# Reading side-chain swaps in a nanobody against an ABM domain-containing protein

Target, an ABM domain-containing protein: MASLHITWHFAPEHVPTFYEALRPLHEKLVQEKECLYFNVYDIMQQPGVVRLVEIWDCDMKWMAEVQSKKDYYAPFFEATKKISLQPQNIEFMKGVGEFRFMRL

Starting nanobody: QVQLVESGGGLVQPGGSLRLSCAASRSLGNFYEVGWYRQAPGKERESVASHNYDGSTKYADSVKGRFTISRDNAKNTVYLQMNSLKPEDTAVYYCTTEQFFPRERSWGQGTQVTVSS

Folding the sequences together gives this model.
């Protein structure tokens, strides 16, 4: 599984603008069968810091060669760049299967 | 908008060494690929070395064993150590990155490497 965090730093008053830009991307991503989890978090101790968490039923090769090339990403990332206080941070993560659990 | 600034090029005799540096305006952790291409006069730009998102490296056959790509994430800098240089290595060397989201490639302005007696 490919897991990632993306963290942005905005002025707090610009967070609603981020959500407006995110909405069209979210609509596309939830249609992708490989997308297992998608959620967005405000960091409570750091107003204006937003984190996106994604879990995908794919390996990193497929993420890099297929999913990342979808044309619906560009409008979102261009919009977030205009309001970012610093460059976004992307962390690709390898799950430690021994400790994985989800209650649904 | 990624800015890439190369340095370390110059004139060197055959058998000599150079280290090229590339400073990036963004964290290197955000890139699908970072690397070096070169273009000799009258030739097409060709891949020399790359460092992929998964930590793997790739080299052109013509430079294997002589060139080493490395990166320093704390300094957002990519290096190309070039040893045992040959006249055939004479070219403009370009730092390049390809980001994940969106998939776009960015290029530096290039730095000249000249290998001659």
């Amino acid at each position: 599984m490919a897991s990632l965090h993306i963290t942005w730093h905005f002025a707090p008053e610009h967070v609603p603008t981020f959500y407006e830009a995110l909405r069209p991307l979210h609509e596309k991503l939830v249609q992708e069968k490989e997308c297992l989890y998608f959620n967005v978090y405000d960091i409570m101790q750091q107003p204006g810091v937003v984190r996106l968490v994604e879990i995908w039923d794919c390996d990193m090769k497929w993420m890099a060669e297929v999913q990342s090339k979808k044309d619906y990403y560009a409008p979102f990332f261009e919009a977030t760049k205009k309001i970012s206080l610093q460059p976004q941070n992307i962390e690709f993560m390898k799950g430690v299967g021994e400790f994985r659990f989800m209650r649904l | 908008q990624v800015q890439l600034v190369e340095s370390g090029g110059g004139l060197v005799q055959p058998g000599g060494s150079l280290r090229l540096s590339c400073a990036a305006s963004r964290s290197l952790g955000n890139f699908y690929e970072v690397g070096w291409y070169r273009q000799a006069p009258g030739k097409e730009r060709e891949s020399v070395a790359s460092h992929n998102y998964d930590g793997s490296t790739k080299y052109a056959d013509s430079v294997k064993g002589r060139f080493t790509i490395s990166r320093d994430n704390a300094k957002n800098t990519v290096y190309l150590q070039m040893n045992s240089l040959k006249p055939e290595d004479t070219a403009v060397y370009y730092c390049t990155t390809e980001q994940f989201f969106p998939r776009e490639r960015s290029w530096g302005q290039g730095t000249q490497v000249t290998v001659s007696s």

The target site spans helical residues (including M60, A64, S68, Y73 and F77), a loop (P87, Q88) and a strand (N89, I90, F92). The nanobody starts with CDR1 along the loop and strand, CDR2 beside target M60 and A64, and CDR3 across the helices and strand. Numbering is sequential along each chain, not by an antibody scheme.

All structures and outcomes here are computed predictions, and none is measured in a lab. Each variant is compared with the baseline, the best design up to that point.

## 1. G29D/Y53H

What happens with aspartate in CDR1 and histidine in CDR2?

Result: G29D/Y53H is predicted to bind more weakly. Binder G29 grazes target I90, and Y53 rests on target M60 and A64. The variant has no reliable pose. Added polarity may suit these nonpolar neighbors poorly, but neither swap is isolated.

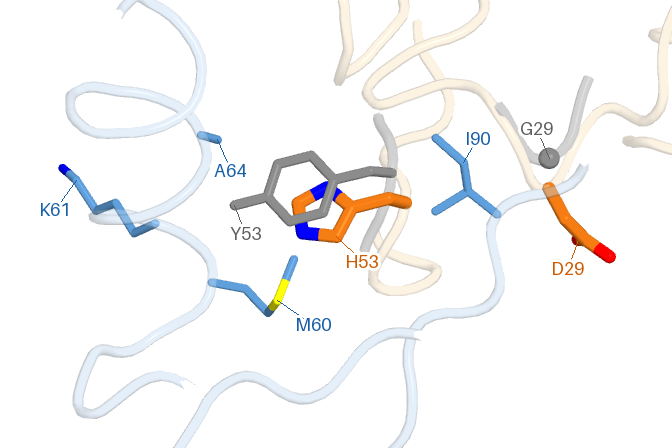
Y53H and G29D near target M60, A64 and I90, with old side chains gray, new ones orange and target residues blue. Throughout, dashed lines are the polar contacts of just the one model drawn; the text counts only contacts that most of the models share.

## 2. F101S

How does serine compare with phenylalanine at CDR3 position 101?

Result: The calculation disfavors F101S. The original ring lies against target S68, Y73, F77 and I90, and the variant cannot be placed with confidence. A small polar side chain probably leaves this largely hydrophobic patch unfilled.

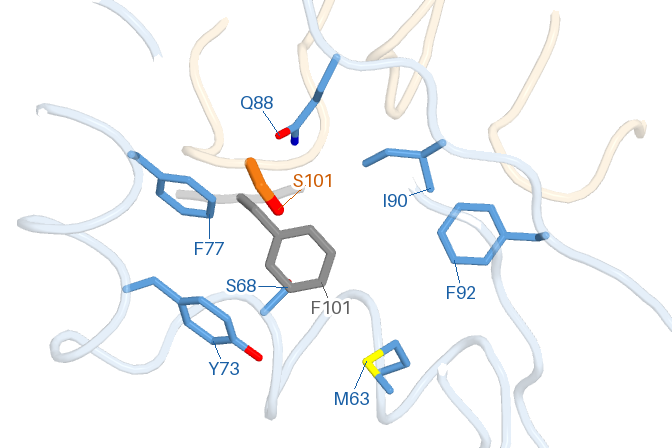
F101S near target S68, Y73, F77 and I90.

## 3. G29S/N30S

What do two adjacent serines do in CDR1?

Result: G29S/N30S leaves predicted binding about the same. Binder S30 still touches target I90 but lacks asparagine's hydrogen bonds to the Q88 and I90 backbone. Binder S29 bonds to target N89 and the I90 backbone, which may compensate. The starting design remains the baseline.

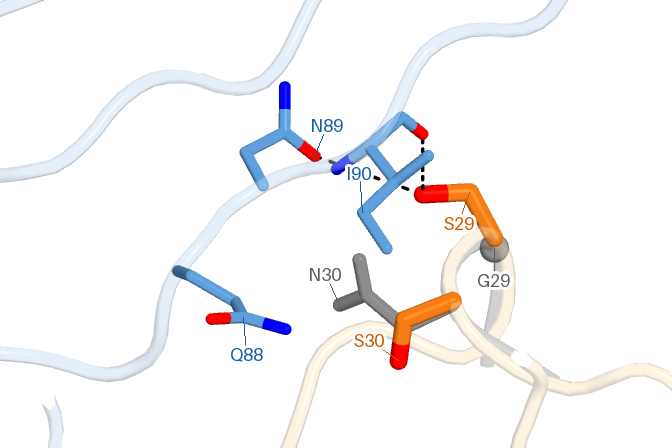
N30S and G29S beside target Q88, N89 and I90.

## 4. Y53V

What follows when valine replaces the CDR2 tyrosine at position 53?

Result: With Y53V the modelled interaction gets much stronger, and this variant becomes the baseline. Tyrosine contacts target M60 and A64, whereas valine contacts M60 and F92. Binder Y32 also gains target M60, and binder F101 reaches target L4. A compact hydrophobic side chain may let the neighboring loops settle more closely.

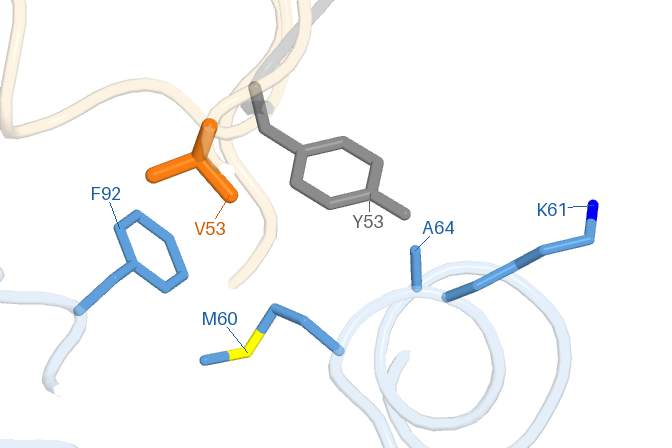
Y53V near target M60, A64 and F92.

## 5. N30G/P102G

What is the effect of putting glycine into both CDR1 and CDR3?

Result: N30G/P102G is strongly disfavored by the calculation. In the baseline, N30 hydrogen-bonds to target N89 and the I90 backbone, while P102 leans on target F77. No dependable pose emerges for the variant. Lost contacts and more flexible loops could both contribute.

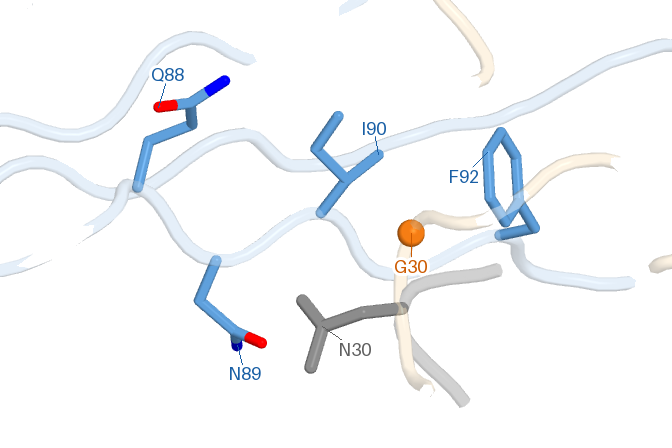
N30G beside target Q88, N89, I90 and F92.

## 6. N30T/F31L

How do threonine and leucine fare in CDR1?

Result: Predicted binding is much weaker for N30T/F31L. Threonine only brushes target N89 and I90, where asparagine makes hydrogen bonds, and leucine loses phenylalanine's faint contact with target F92. Binder R26 also loses its bond to the target Q88 backbone, suggesting a wider loosening of CDR1.

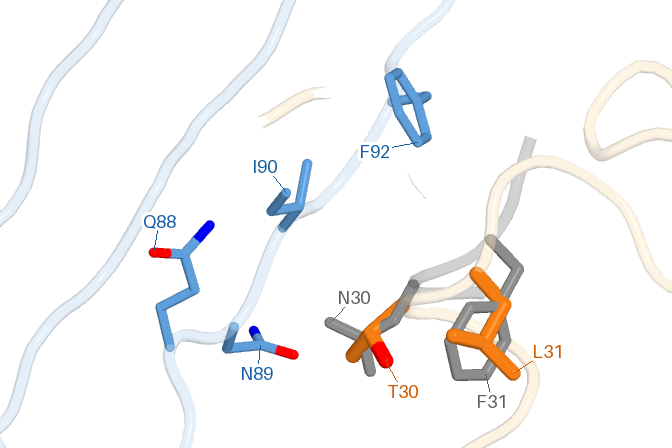
N30T and F31L near target N89, I90 and F92.

## 7. P102R

What if the CDR3 proline becomes arginine?

Result: P102R weakens the modelled interaction. Proline's contact with target F77 gives way to a positive charge near target K81, which is also positive. A new salt bridge from binder R103 to target D71 apparently does not make up the difference.

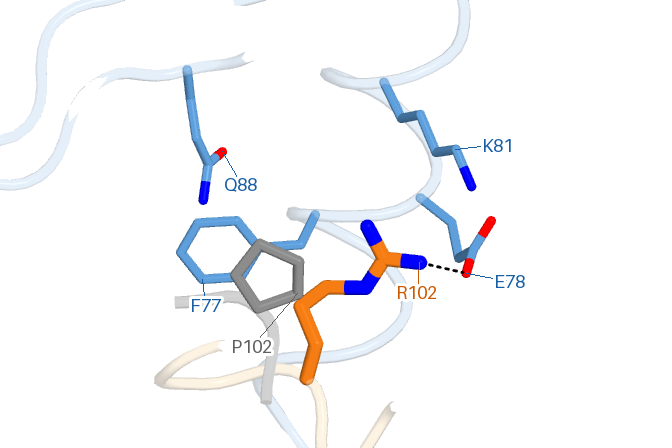
P102R near target F77, E78 and K81.

## 8. N30S/Q99G

What comes of shortening one side chain in CDR1 and removing one in CDR3?

Result: N30S/Q99G is predicted to bind more weakly. Serine keeps the hydrogen bond to target N89 but not the one to the I90 backbone. Glycine gives up glutamine's light touch on target Q88 and may loosen CDR3. Either swap could be responsible.

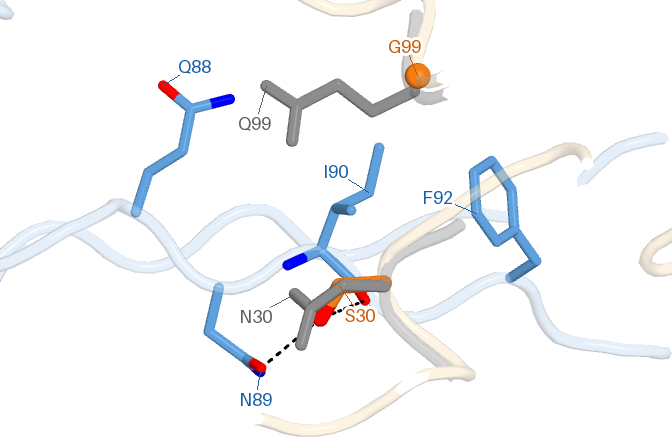
N30S and Q99G near target Q88, N89 and I90.

## 9. K58N/F100I

How does the design respond to asparagine in CDR2 and isoleucine in CDR3?

Result: K58N/F100I is favored by the calculation, and both swaps join Y53V in the baseline. Binder position 58 makes no lasting target contact with either side chain. Isoleucine keeps phenylalanine's contacts with target A64 and F92 but drops S68. The smaller hydrophobe may fit more easily, though the contacts do not establish why the pair helps.

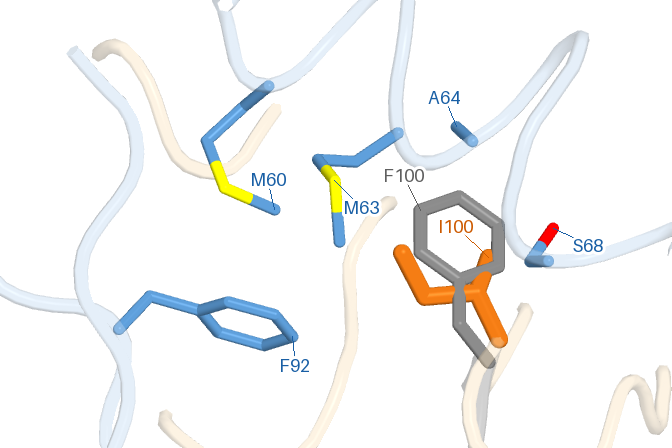
F100I near target A64, S68 and F92.

## 10. F101L

What does leucine do at CDR3 position 101?

Result: The modelled interaction gets much weaker with F101L. Leucine still meets target S68, Y73 and F77, but loses L4, M63 and the backbone hydrogen bond to Q88. Binder N30 and Y32 lose contacts too. Hydrophobicity alone seems insufficient without the ring's reach and flat shape.

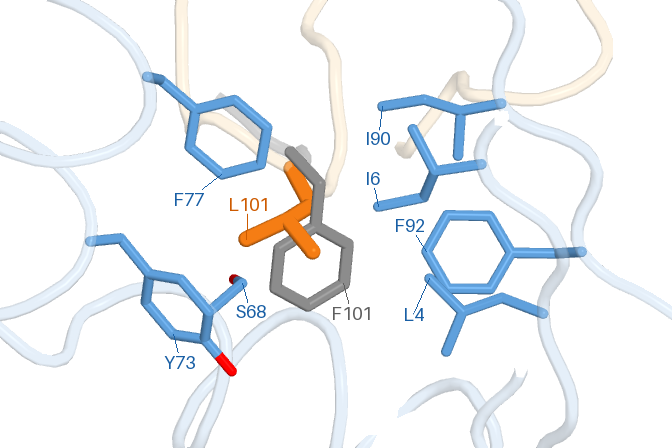
F101L among target L4, S68, Y73 and F77.

## 11. N30I/R103N

What happens when CDR1 gains an isoleucine and CDR3 trades arginine for asparagine?

Result: N30I/R103N is predicted to bind more tightly, and both swaps enter the baseline. Isoleucine exchanges asparagine's hydrogen bonds for glancing contacts with target N89, I90 and F92. Binder R103 lies against target S68 and the like-charged K69, whereas N103 touches and hydrogen-bonds to S68. Relief of repulsion is plausible, but the two effects cannot be separated.

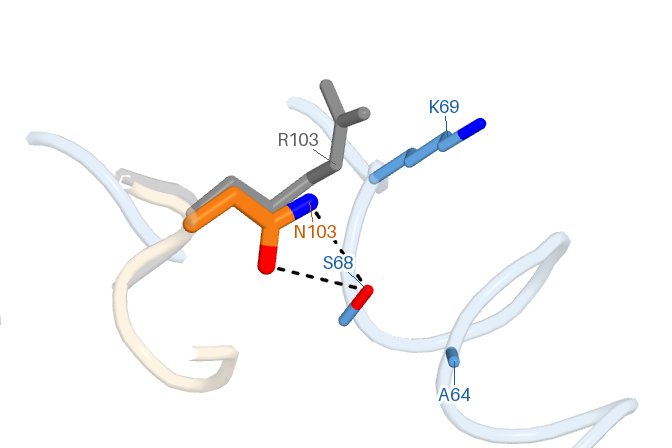
R103N beside target A64, S68 and K69.

## 12. R26I

How does isoleucine compare with arginine at CDR1 position 26?

Result: R26I is disfavored by the calculation. Arginine hydrogen-bonds to the backbone of target Q88, while isoleucine finds no consistent partner. Reaching this target loop probably takes a long hydrogen-bond donor.

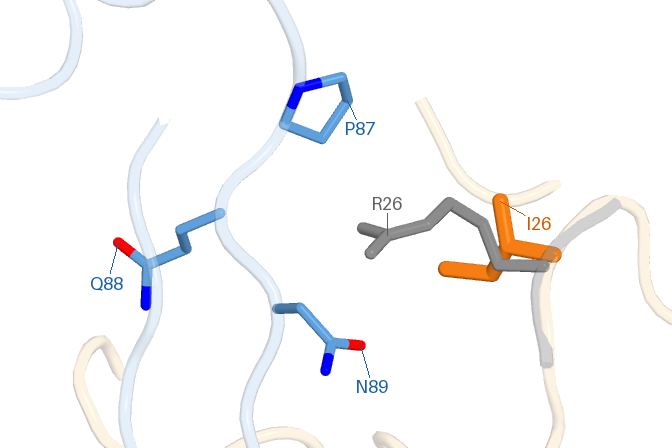
R26I near target P87, Q88 and N89.

## 13. I30G/I100F

What if binder position 30 becomes glycine and position 100 returns to phenylalanine?

Result: I30G/I100F is predicted to bind far more weakly. Glycine skims target I90 and F92 but no longer N89. Phenylalanine adds target M60, M63 and S68 to A64 and F92. However, binder F101 loses target Q67 and I90, and binder R26 loses its hydrogen bond. The bulkier ring, a more flexible CDR1 or both may shift these neighbors.

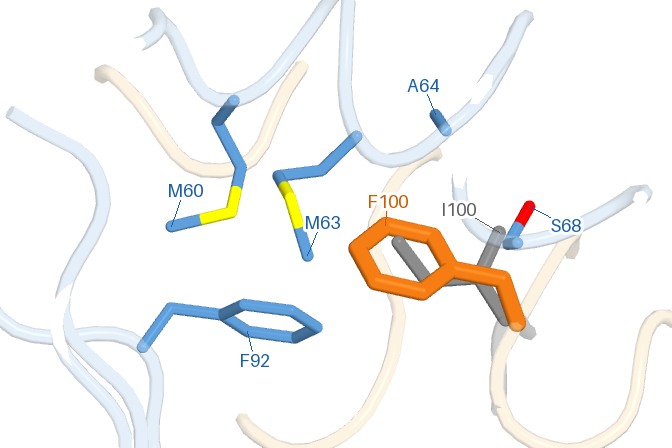
I100F among target M60, M63, A64, S68 and F92.

## 14. I30V

What does trimming one carbon from CDR1 position 30 do?

Result: The modelled interaction is essentially unchanged by I30V, so the baseline keeps isoleucine. Both side chains lightly touch target N89, I90 and F92, suggesting that the extra carbon contributes little.

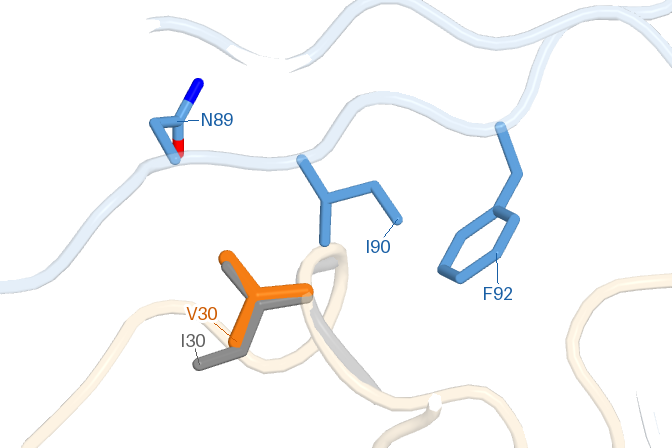
I30V beside target N89, I90 and F92.

## 15. R26W/F101T

What follows from adding an aromatic side chain to CDR1 and removing one from CDR3?

Result: The calculation strongly disfavors R26W/F101T. Tryptophan rests on target P87 in place of arginine's bond to Q88. Threonine keeps the backbone bond to target Q88 and contact with F77, and adds I6, but loses the ring's other partners. Earlier single swaps at these positions suggest that both changes may cost something.

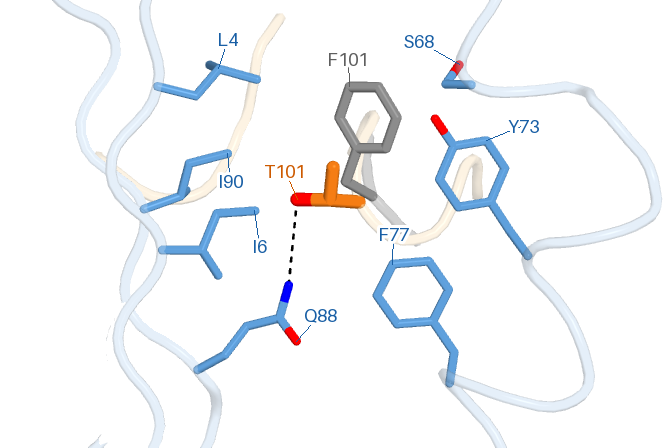
F101T near target I6, Y73, F77 and Q88.

## 16. P102N

How does asparagine fare in place of the CDR3 proline?

Result: P102N makes predicted binding much weaker. Proline sits against target F77, and the variant yields no trustworthy pose. Asparagine is neutral, so charge cannot explain every loss at this position. Proline's nonpolar ring and backbone constraint probably matter.

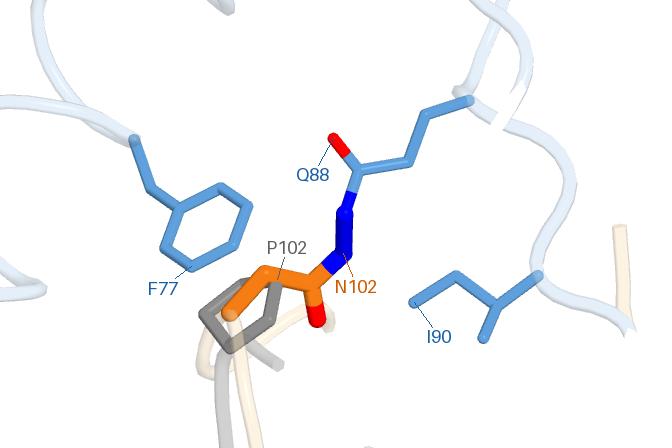
P102N near target F77, Q88 and I90.

## What this target wants from a binder

The best design carries N30I/Y53V/K58N/F100I/R103N. It has a confidently modelled interface and is predicted to bind far more tightly than the start.

Final nanobody: QVQLVESGGGLVQPGGSLRLSCAASRSLGIFYEVGWYRQAPGKERESVASHNVDGSTNYADSVKGRFTISRDNAKNTVYLQMNSLKPEDTAVYYCTTEQIFPNERSWGQGTQVTVSS

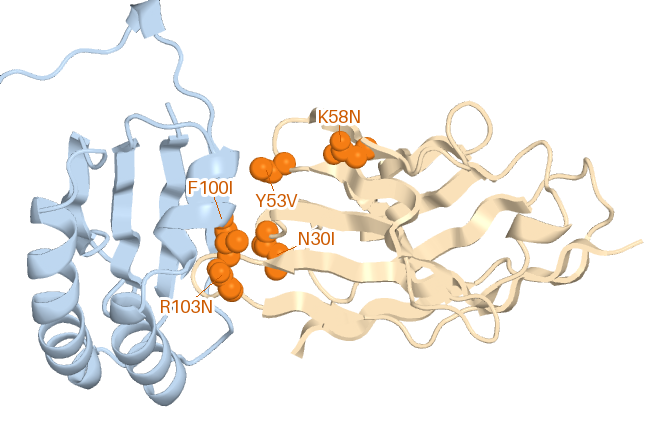
The final complex, with the target pale blue, the binder pale orange and side chains that differ from the start as orange spheres.

The predictions favor an aromatic anchor at binder F101, against target L4, M63, Q67, S68, Y73, F77 and I90, with a rigid P102 beside it. They favor compact hydrophobes nearby: binder V53 on target M60 and F92 and, on evidence from paired swaps only, binder I100 on target A64 and F92. Binder Y32 covers target M60, K61 and A64 but is never varied.

Among polar contacts, the calculation prefers binder R26 reaching the target Q88 backbone and, less certainly, neutral binder N103 bonding to target S68. Binder position 30 accepts isoleucine or valine about equally.

The predictions argue against shrinking binder F101, replacing P102, removing the donor at 26 or keeping a bulky ring at 53. They also suggest avoiding positive charge near target K81 and possibly K69.